Scientist: The target is an HD domain-containing protein from the Terrabacteria group.

Its sequence is: MKIPLLEFPLTGRTFDAFKLAREAHRGQVDRAGDPYILHPVYVANLAYRLTKDQADWENYVCAALLHDTVEDTKITLEDLEKSFPKEVTEAVRLLTHSPGKSYLDYVRSIRKSGNSVALMVKFCDLIHNSNLSRLPKVTAGDRKRVEKYKKAKAILAGEM

The starting nanobody is: QVQLVESGGGLVQAGGSLKVSCAASGRTISTFSMAWFRQAPGKEREFVSGISSDDDIYYADSVKGRFTISRDNTKNTVSLQMDSLKPEDTAVYYCAAVENLRVVTALAGQYDYWGQGTQVTVSS

All the structures and binding effects we discuss are computed, with none measured.

Numbering each chain sequentially, what happens with the nanobody substitutions Y58R in CDR2 and L107F in CDR3?

Colleague: The pair is predicted to weaken binding. One replaces an aromatic ring with a positive side chain, and the other enlarges a hydrophobic one. Neither this design nor the starting nanobody has a reliable placement on the target, so contacts cannot explain the loss. The starting sequence remains our baseline.

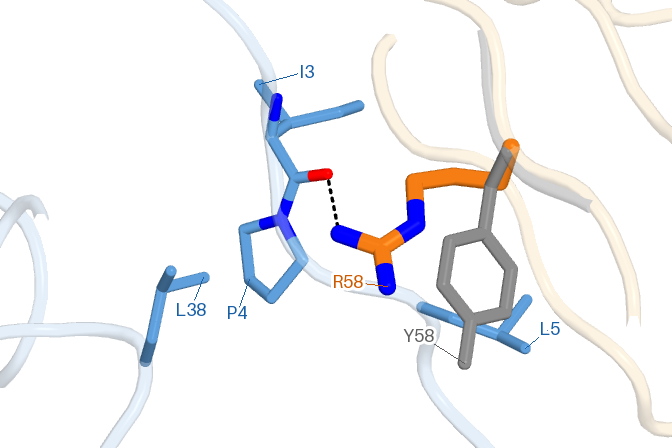
Y58R is shown near target Ile3, Pro4, Leu5 and Leu38, with the old binder laid onto the new pose, the old side chain gray, the new one orange and target residues blue. These views use one predicted model apiece and draw its polar contacts as dashes; the text counts only contacts that most of the models share.

Scientist: What about V103H, in CDR3?

Colleague: It is expected to reduce affinity. A small, branched hydrophobic side chain becomes a polar ring, but the pose is too uncertain to say what either touches. Val103 stays.

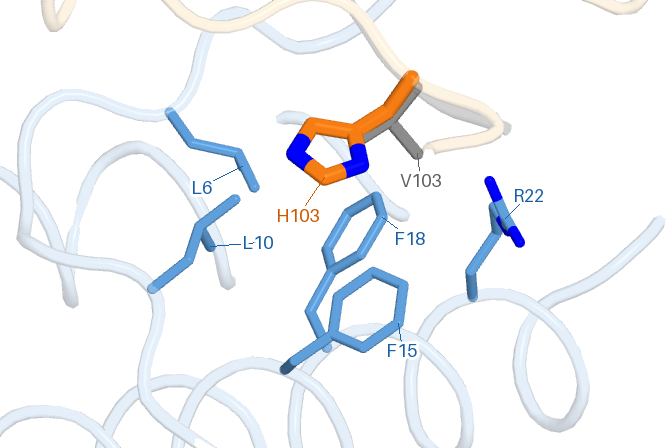
V103H appears with target Leu6, Leu10, Phe15, Phe18 and Arg22, the old binder overlaid on the new pose.

Scientist: And R102V with G109W, in the same loop?

Colleague: Together they are predicted to weaken binding, so neither is kept. The loop gives up a positive charge and trades flexible glycine for a bulky ring. Either could matter, and there is no dependable pose to help separate them.

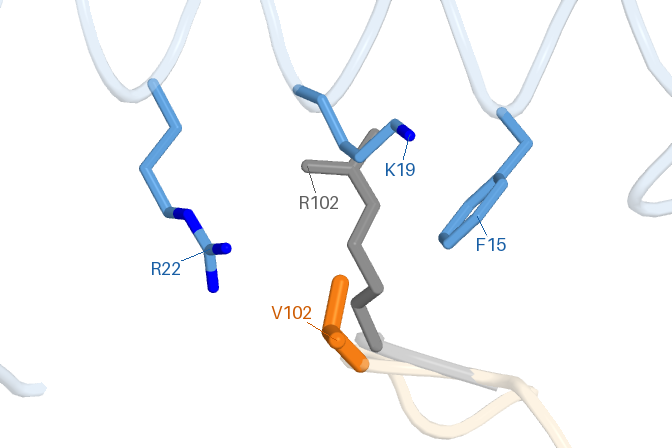
R102V is drawn beside target Phe15, Lys19 and Arg22, with the old binder superimposed on the new pose.

Scientist: How does V104T fare, also in CDR3?

Colleague: Affinity is expected to be reduced. Threonine has nearly the shape of valine, with a hydroxyl in place of a methyl. That may indicate a preference for a nonpolar side chain, although the binding geometry is unresolved. The baseline keeps Val104.

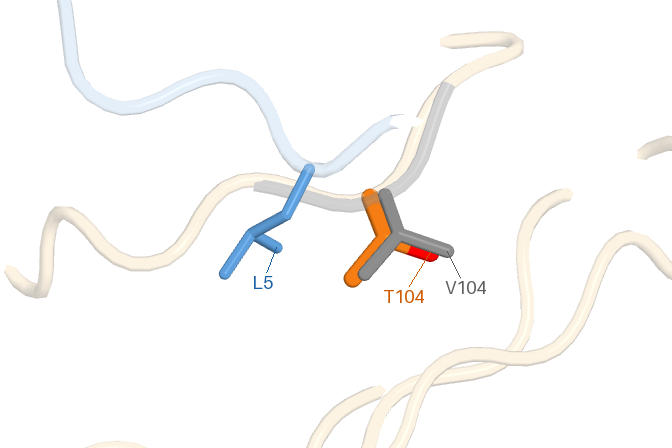
V104T is shown near target Leu5, with the old binder laid onto the new pose.

Scientist: What does R102K do?

Colleague: This substitution is predicted to weaken binding and is dropped. Lysine preserves the charge but lacks arginine's flat guanidinium group, which can donate several hydrogen bonds. Charge alone may be insufficient, but no trustworthy contacts are available to check that.

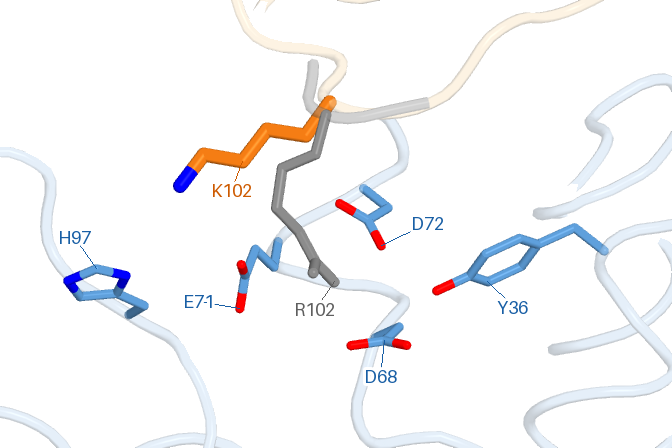
R102K appears among target Tyr36, Asp68, Glu71, Asp72 and His97.

Scientist: Suppose CDR3 takes V103W and T105S.

Colleague: That design is expected to reduce affinity. It adds a large aromatic ring at 103 and removes a methyl at 105. The nanobody's placement remains uncertain, leaving the cause open, and the baseline is unchanged.

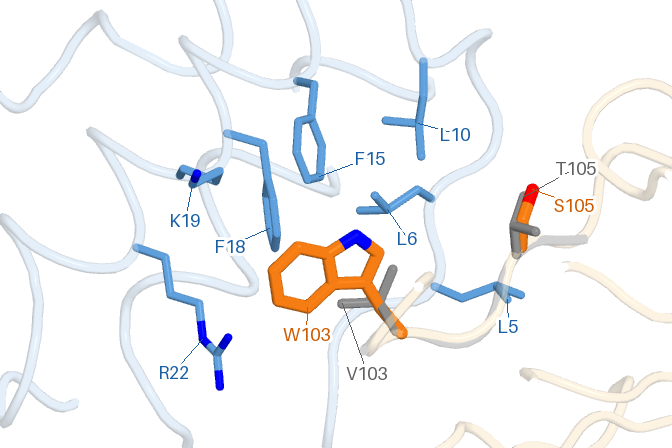
V103W and T105S are drawn with target residues including Leu6, Phe15, Phe18 and Arg22, the old binder overlaid on the new pose.

Scientist: What comes of Y58H in CDR2 with T105N and A106I in CDR3?

Colleague: These are predicted to strengthen binding greatly, and all three enter the baseline. There is now a confident pose against a target loop. The nanobody's His58 rests on target Val29. Its Asn105 hydrogen-bonds to the backbone of target Arg26 and lies against Gly27 and Gln28 in that loop. Its Ile106 contacts target Gly27, and their backbones share a hydrogen bond.

Glycine leaves the target backbone accessible, which plausibly suits a close approach and asparagine's short amide. Because the substitutions arrive together, none can take individual credit.

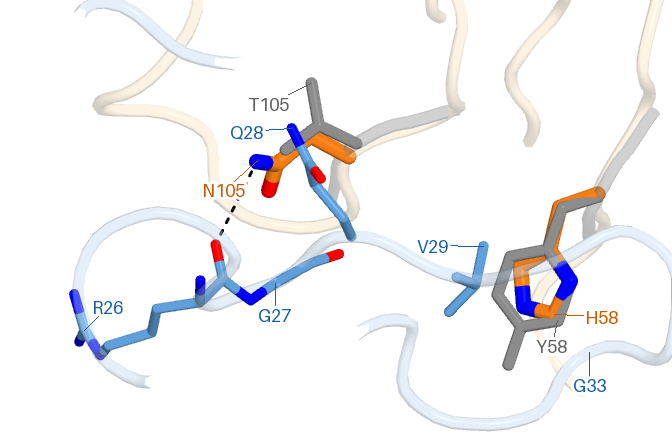
T105N and Y58H are shown with target Arg26, Gly27, Gln28, Val29 and Gly33.

Scientist: On that baseline, what is the effect of L101R in CDR3?

Colleague: It is expected to enhance affinity and is carried forward. Leucine touches target Thr73, while the longer arginine reaches target Asp72 as well. Next door, the nanobody's Arg102 gains salt bridges to target Asp68 and Asp72. Extra positive charge probably suits this acidic patch, and part of the benefit may come from positioning the neighboring arginine.

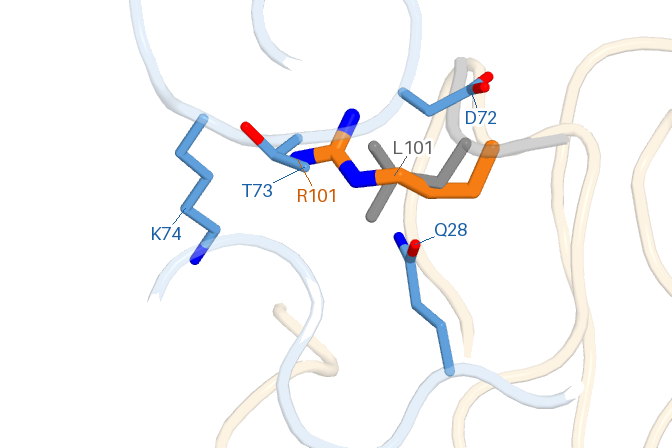
L101R appears beside target Gln28, Asp72, Thr73 and Lys74.

Scientist: How about N105V and D112F, both in CDR3?

Colleague: Binding is predicted to weaken sharply. Valine lacks the amide of nanobody Asn105, loses the hydrogen bond to target Arg26, and only grazes target Gly27 and Gln28. At 112, aspartate's salt bridge to target Lys74 disappears, and phenylalanine finds no lasting partner. Nanobody Gln110 picks up a hydrogen bond to the target's Arg26 backbone, apparently too little compensation. The baseline stands.

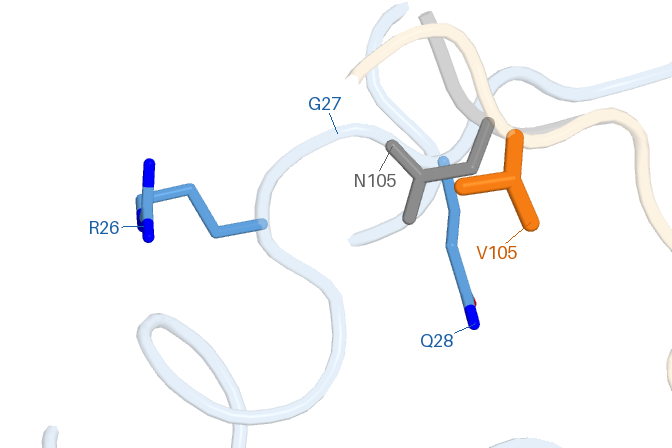
N105V is drawn against target Arg26, Gly27 and Gln28.

Scientist: And R102Y combined with N105L?

Colleague: They are expected to reduce affinity greatly, and both are discarded. In the baseline, nanobody Arg102 forms salt bridges with target Asp68, Glu71 and Asp72, while nanobody Asn105 bonds to the target's Arg26 backbone. Tyrosine has no positive charge, and leucine's side chain cannot hydrogen-bond. The design no longer has a reliable pose, perhaps because two polar attachments go at once.

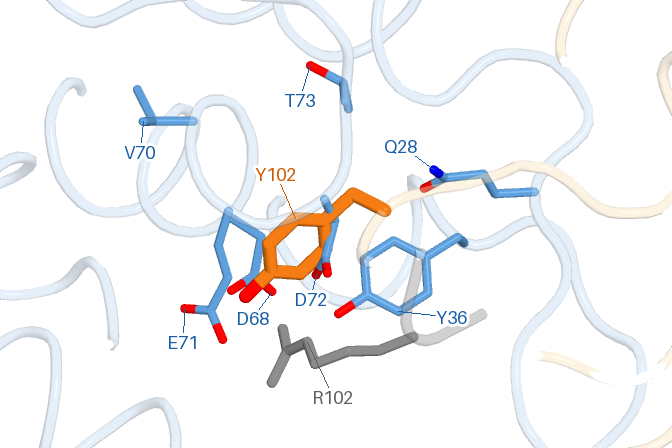
R102Y is shown with target residues including Tyr36, Asp68, Glu71 and Asp72, the variant laid onto the earlier design's pose.

Scientist: What if R102N accompanies V104W?

Colleague: That combination is predicted to weaken binding severely. Short, neutral asparagine cannot reproduce arginine's salt bridges. Nanobody Val104 sits against target Val29 with a hydrogen bond between their backbones, a close fit that tryptophan might crowd. The new placement is uncertain, so both explanations are tentative. Neither substitution is kept.

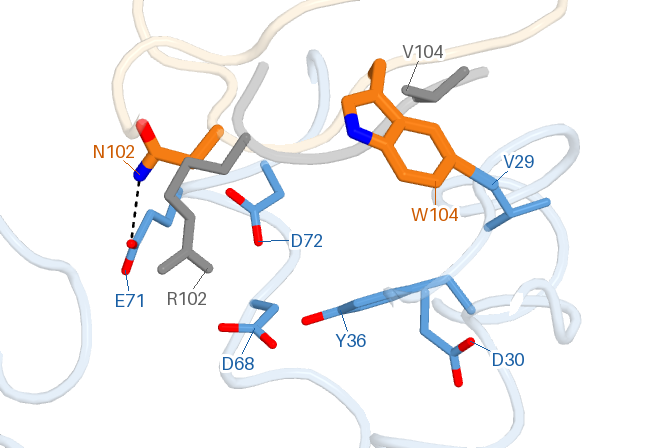
R102N and V104W appear with target Val29, Asp30, Tyr36, Asp68, Glu71 and Asp72.

Scientist: What does L107H do on its own?

Colleague: It is expected to reduce affinity by a large margin. Both side chains lie against target Arg26 and Gly27, so the contacts do not explain the drop. Possibly leucine fits the nonpolar stretch of that arginine better than a polar ring does. Leu107 stays in the baseline.

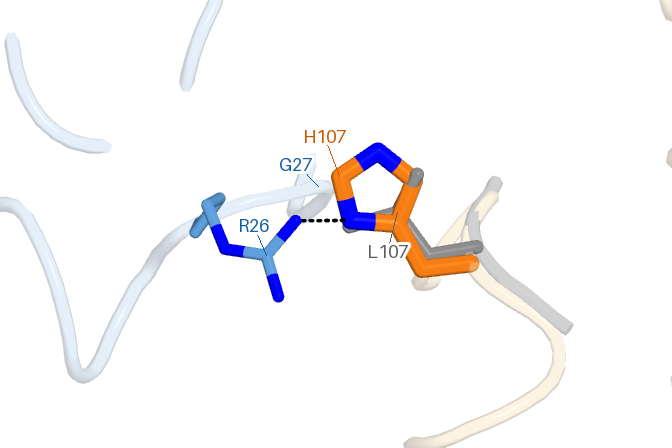
L107H is drawn next to target Arg26 and Gly27.

Scientist: How do V103P and D112Q compare with the baseline?

Colleague: They are predicted to leave binding about the same and are not adopted. Proline keeps valine's contacts with target Gln28 and Tyr36 and adds target Asp72. Glutamine loses the salt bridge to target Lys74 and makes no consistent contact. That bridge may be dispensable, which would point toward N105V as the main problem in the design with D112F. However, a gain from proline could be masking a loss here.

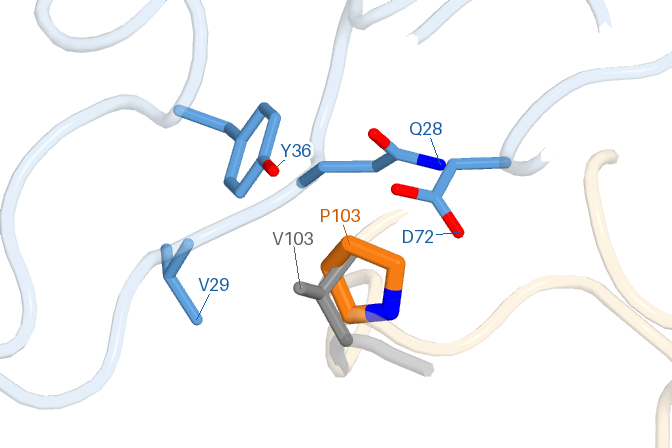
V103P is shown among target Gln28, Val29, Tyr36 and Asp72.

Scientist: What about R102L alone?

Colleague: Leucine there is expected to reduce affinity, so arginine remains. The salt bridges to target Asp68, Glu71 and Asp72 give way to a hydrogen bond from the leucine's backbone to that same Asp72. As a single substitution, this is cleaner evidence that the acidic patch favors a positive partner at nanobody position 102.

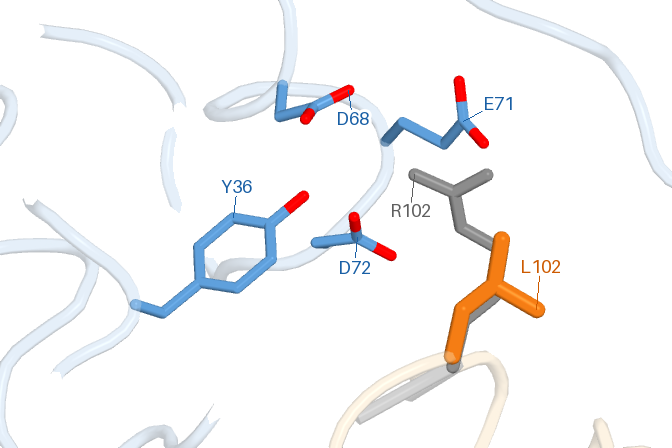
R102L appears with target Tyr36, Asp68, Glu71 and Asp72.

Scientist: And the design with R102Y, N105K and L107Y?

Colleague: It is predicted to weaken binding greatly and is set aside. It replaces the arginine that pairs with the target's acids, the asparagine that bonds to its loop, and the leucine against its Arg26 and Gly27. Lysine might also be repelled by target Arg26. With no dependable pose for this design, the loss cannot be divided among the three.

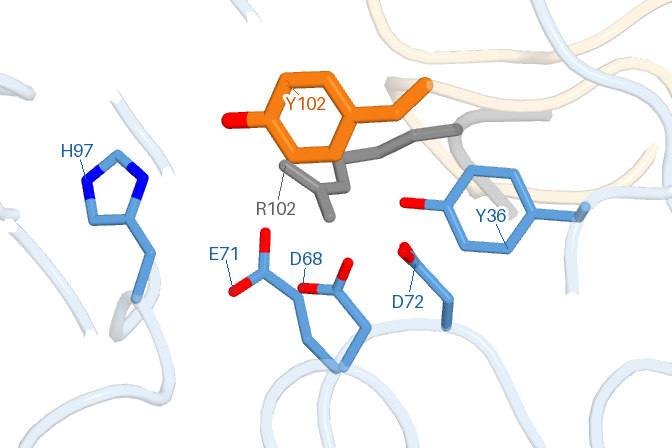
R102Y is drawn near target Tyr36, Asp68, Glu71, Asp72 and His97.

Scientist: What follows from R101Y, I106L and L107N?

Colleague: The three are expected to reduce affinity, leaving the baseline as it is. Tyrosine still touches target Asp72 and Thr73 and adds a hydrogen bond to the latter's backbone, but the positive charge is gone. Leucine at 106 keeps the backbone bond to target Gly27 while its packing shifts to target Val29.

Asparagine at 107 exchanges leucine's packing for a hydrogen bond to the target's Arg26 backbone, and nanobody Asn105 loses its own bond to that residue. The new hydrogen bonds seem not to repay what is given up.

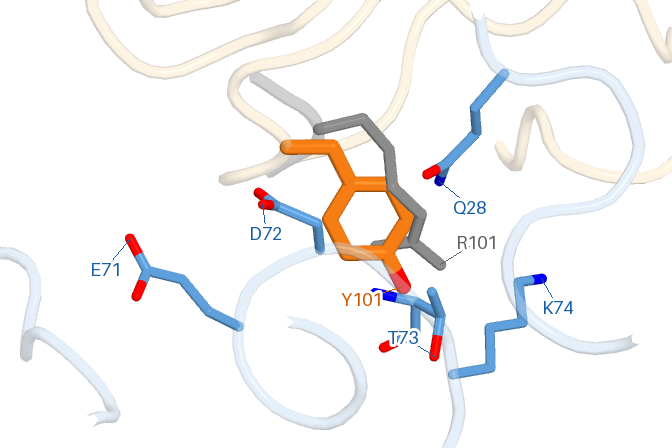
R101Y is shown beside target Gln28, Glu71, Asp72, Thr73 and Lys74.

Scientist: How does V103H fare with Q110E, also in CDR3?

Colleague: This pair is predicted to strengthen binding, and both join the baseline. Histidine retains valine's contacts with target Gln28 and Tyr36, and also touches and hydrogen-bonds to target Asp72. Glutamine at 110 only brushes target Arg26, whereas glutamate settles against it and forms a salt bridge.

Each supplies a plausible partner for a charged target residue, though their shares are unknown. V103H alone is unfavorable in the starting nanobody, so any benefit from it probably depends on the surrounding sequence.

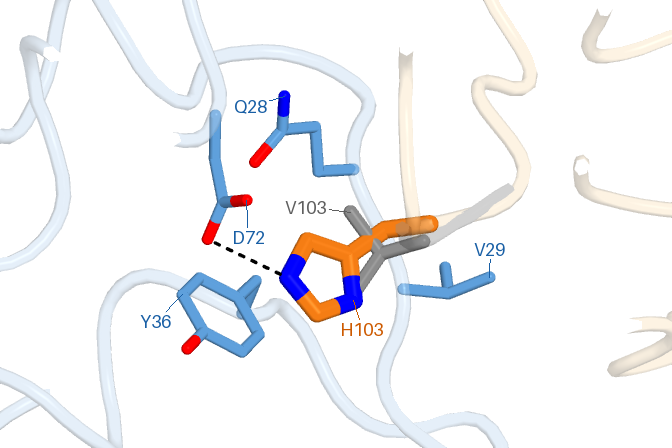
V103H appears among target Gln28, Val29, Tyr36 and Asp72.

Scientist: Which design is best overall?

Colleague: The one carrying Y58H, L101R, V103H, T105N, A106I and Q110E. Together these are expected to enhance affinity greatly over the start, and the interface is modelled with confidence.

Its sequence is: QVQLVESGGGLVQAGGSLKVSCAASGRTISTFSMAWFRQAPGKEREFVSGISSDDDIHYADSVKGRFTISRDNTKNTVSLQMDSLKPEDTAVYYCAAVENRRHVNILAGEYDYWGQGTQVTVSS

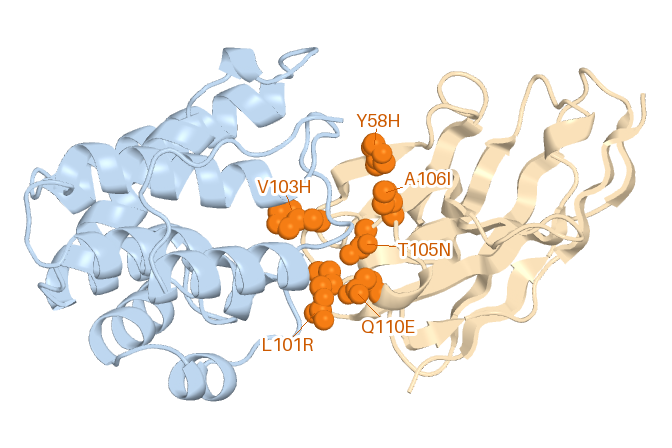
The whole final complex shows the target in pale blue and the nanobody in pale orange, with side chains that differ from the start as orange spheres.

Scientist: What does this target want from a binder?

Colleague: The predictions favor a CDR3 that follows the target loop from Arg26 to Val29. Nanobody Val104 and Ile106 pair their backbones with target Val29 and Gly27, respectively. Nanobody Asn105 offers a short hydrogen-bonding amide, and its neighbor Leu107 provides aliphatic packing.

Around that core, they favor complementary charge and polarity. Arginines at 101 and 102 face the target's acidic patch, and in the best design the first touches target Thr73 while the second forms a salt bridge with target Glu71. Nanobody His103 combines packing with a hydrogen bond to target Asp72, and an acid at 110 meets target Arg26. From CDR2, Asp56 pairs with target Arg31, and His58 rests on target Val29.

The predictions argue most directly against replacing the nanobody's Arg102 or putting histidine at 107. Threonine at 104 is also disfavored, though only seen in the starting sequence. Tryptophan at 104 and hydrophobic or positive side chains at 105 look risky too, with the caution that they appear only alongside other substitutions.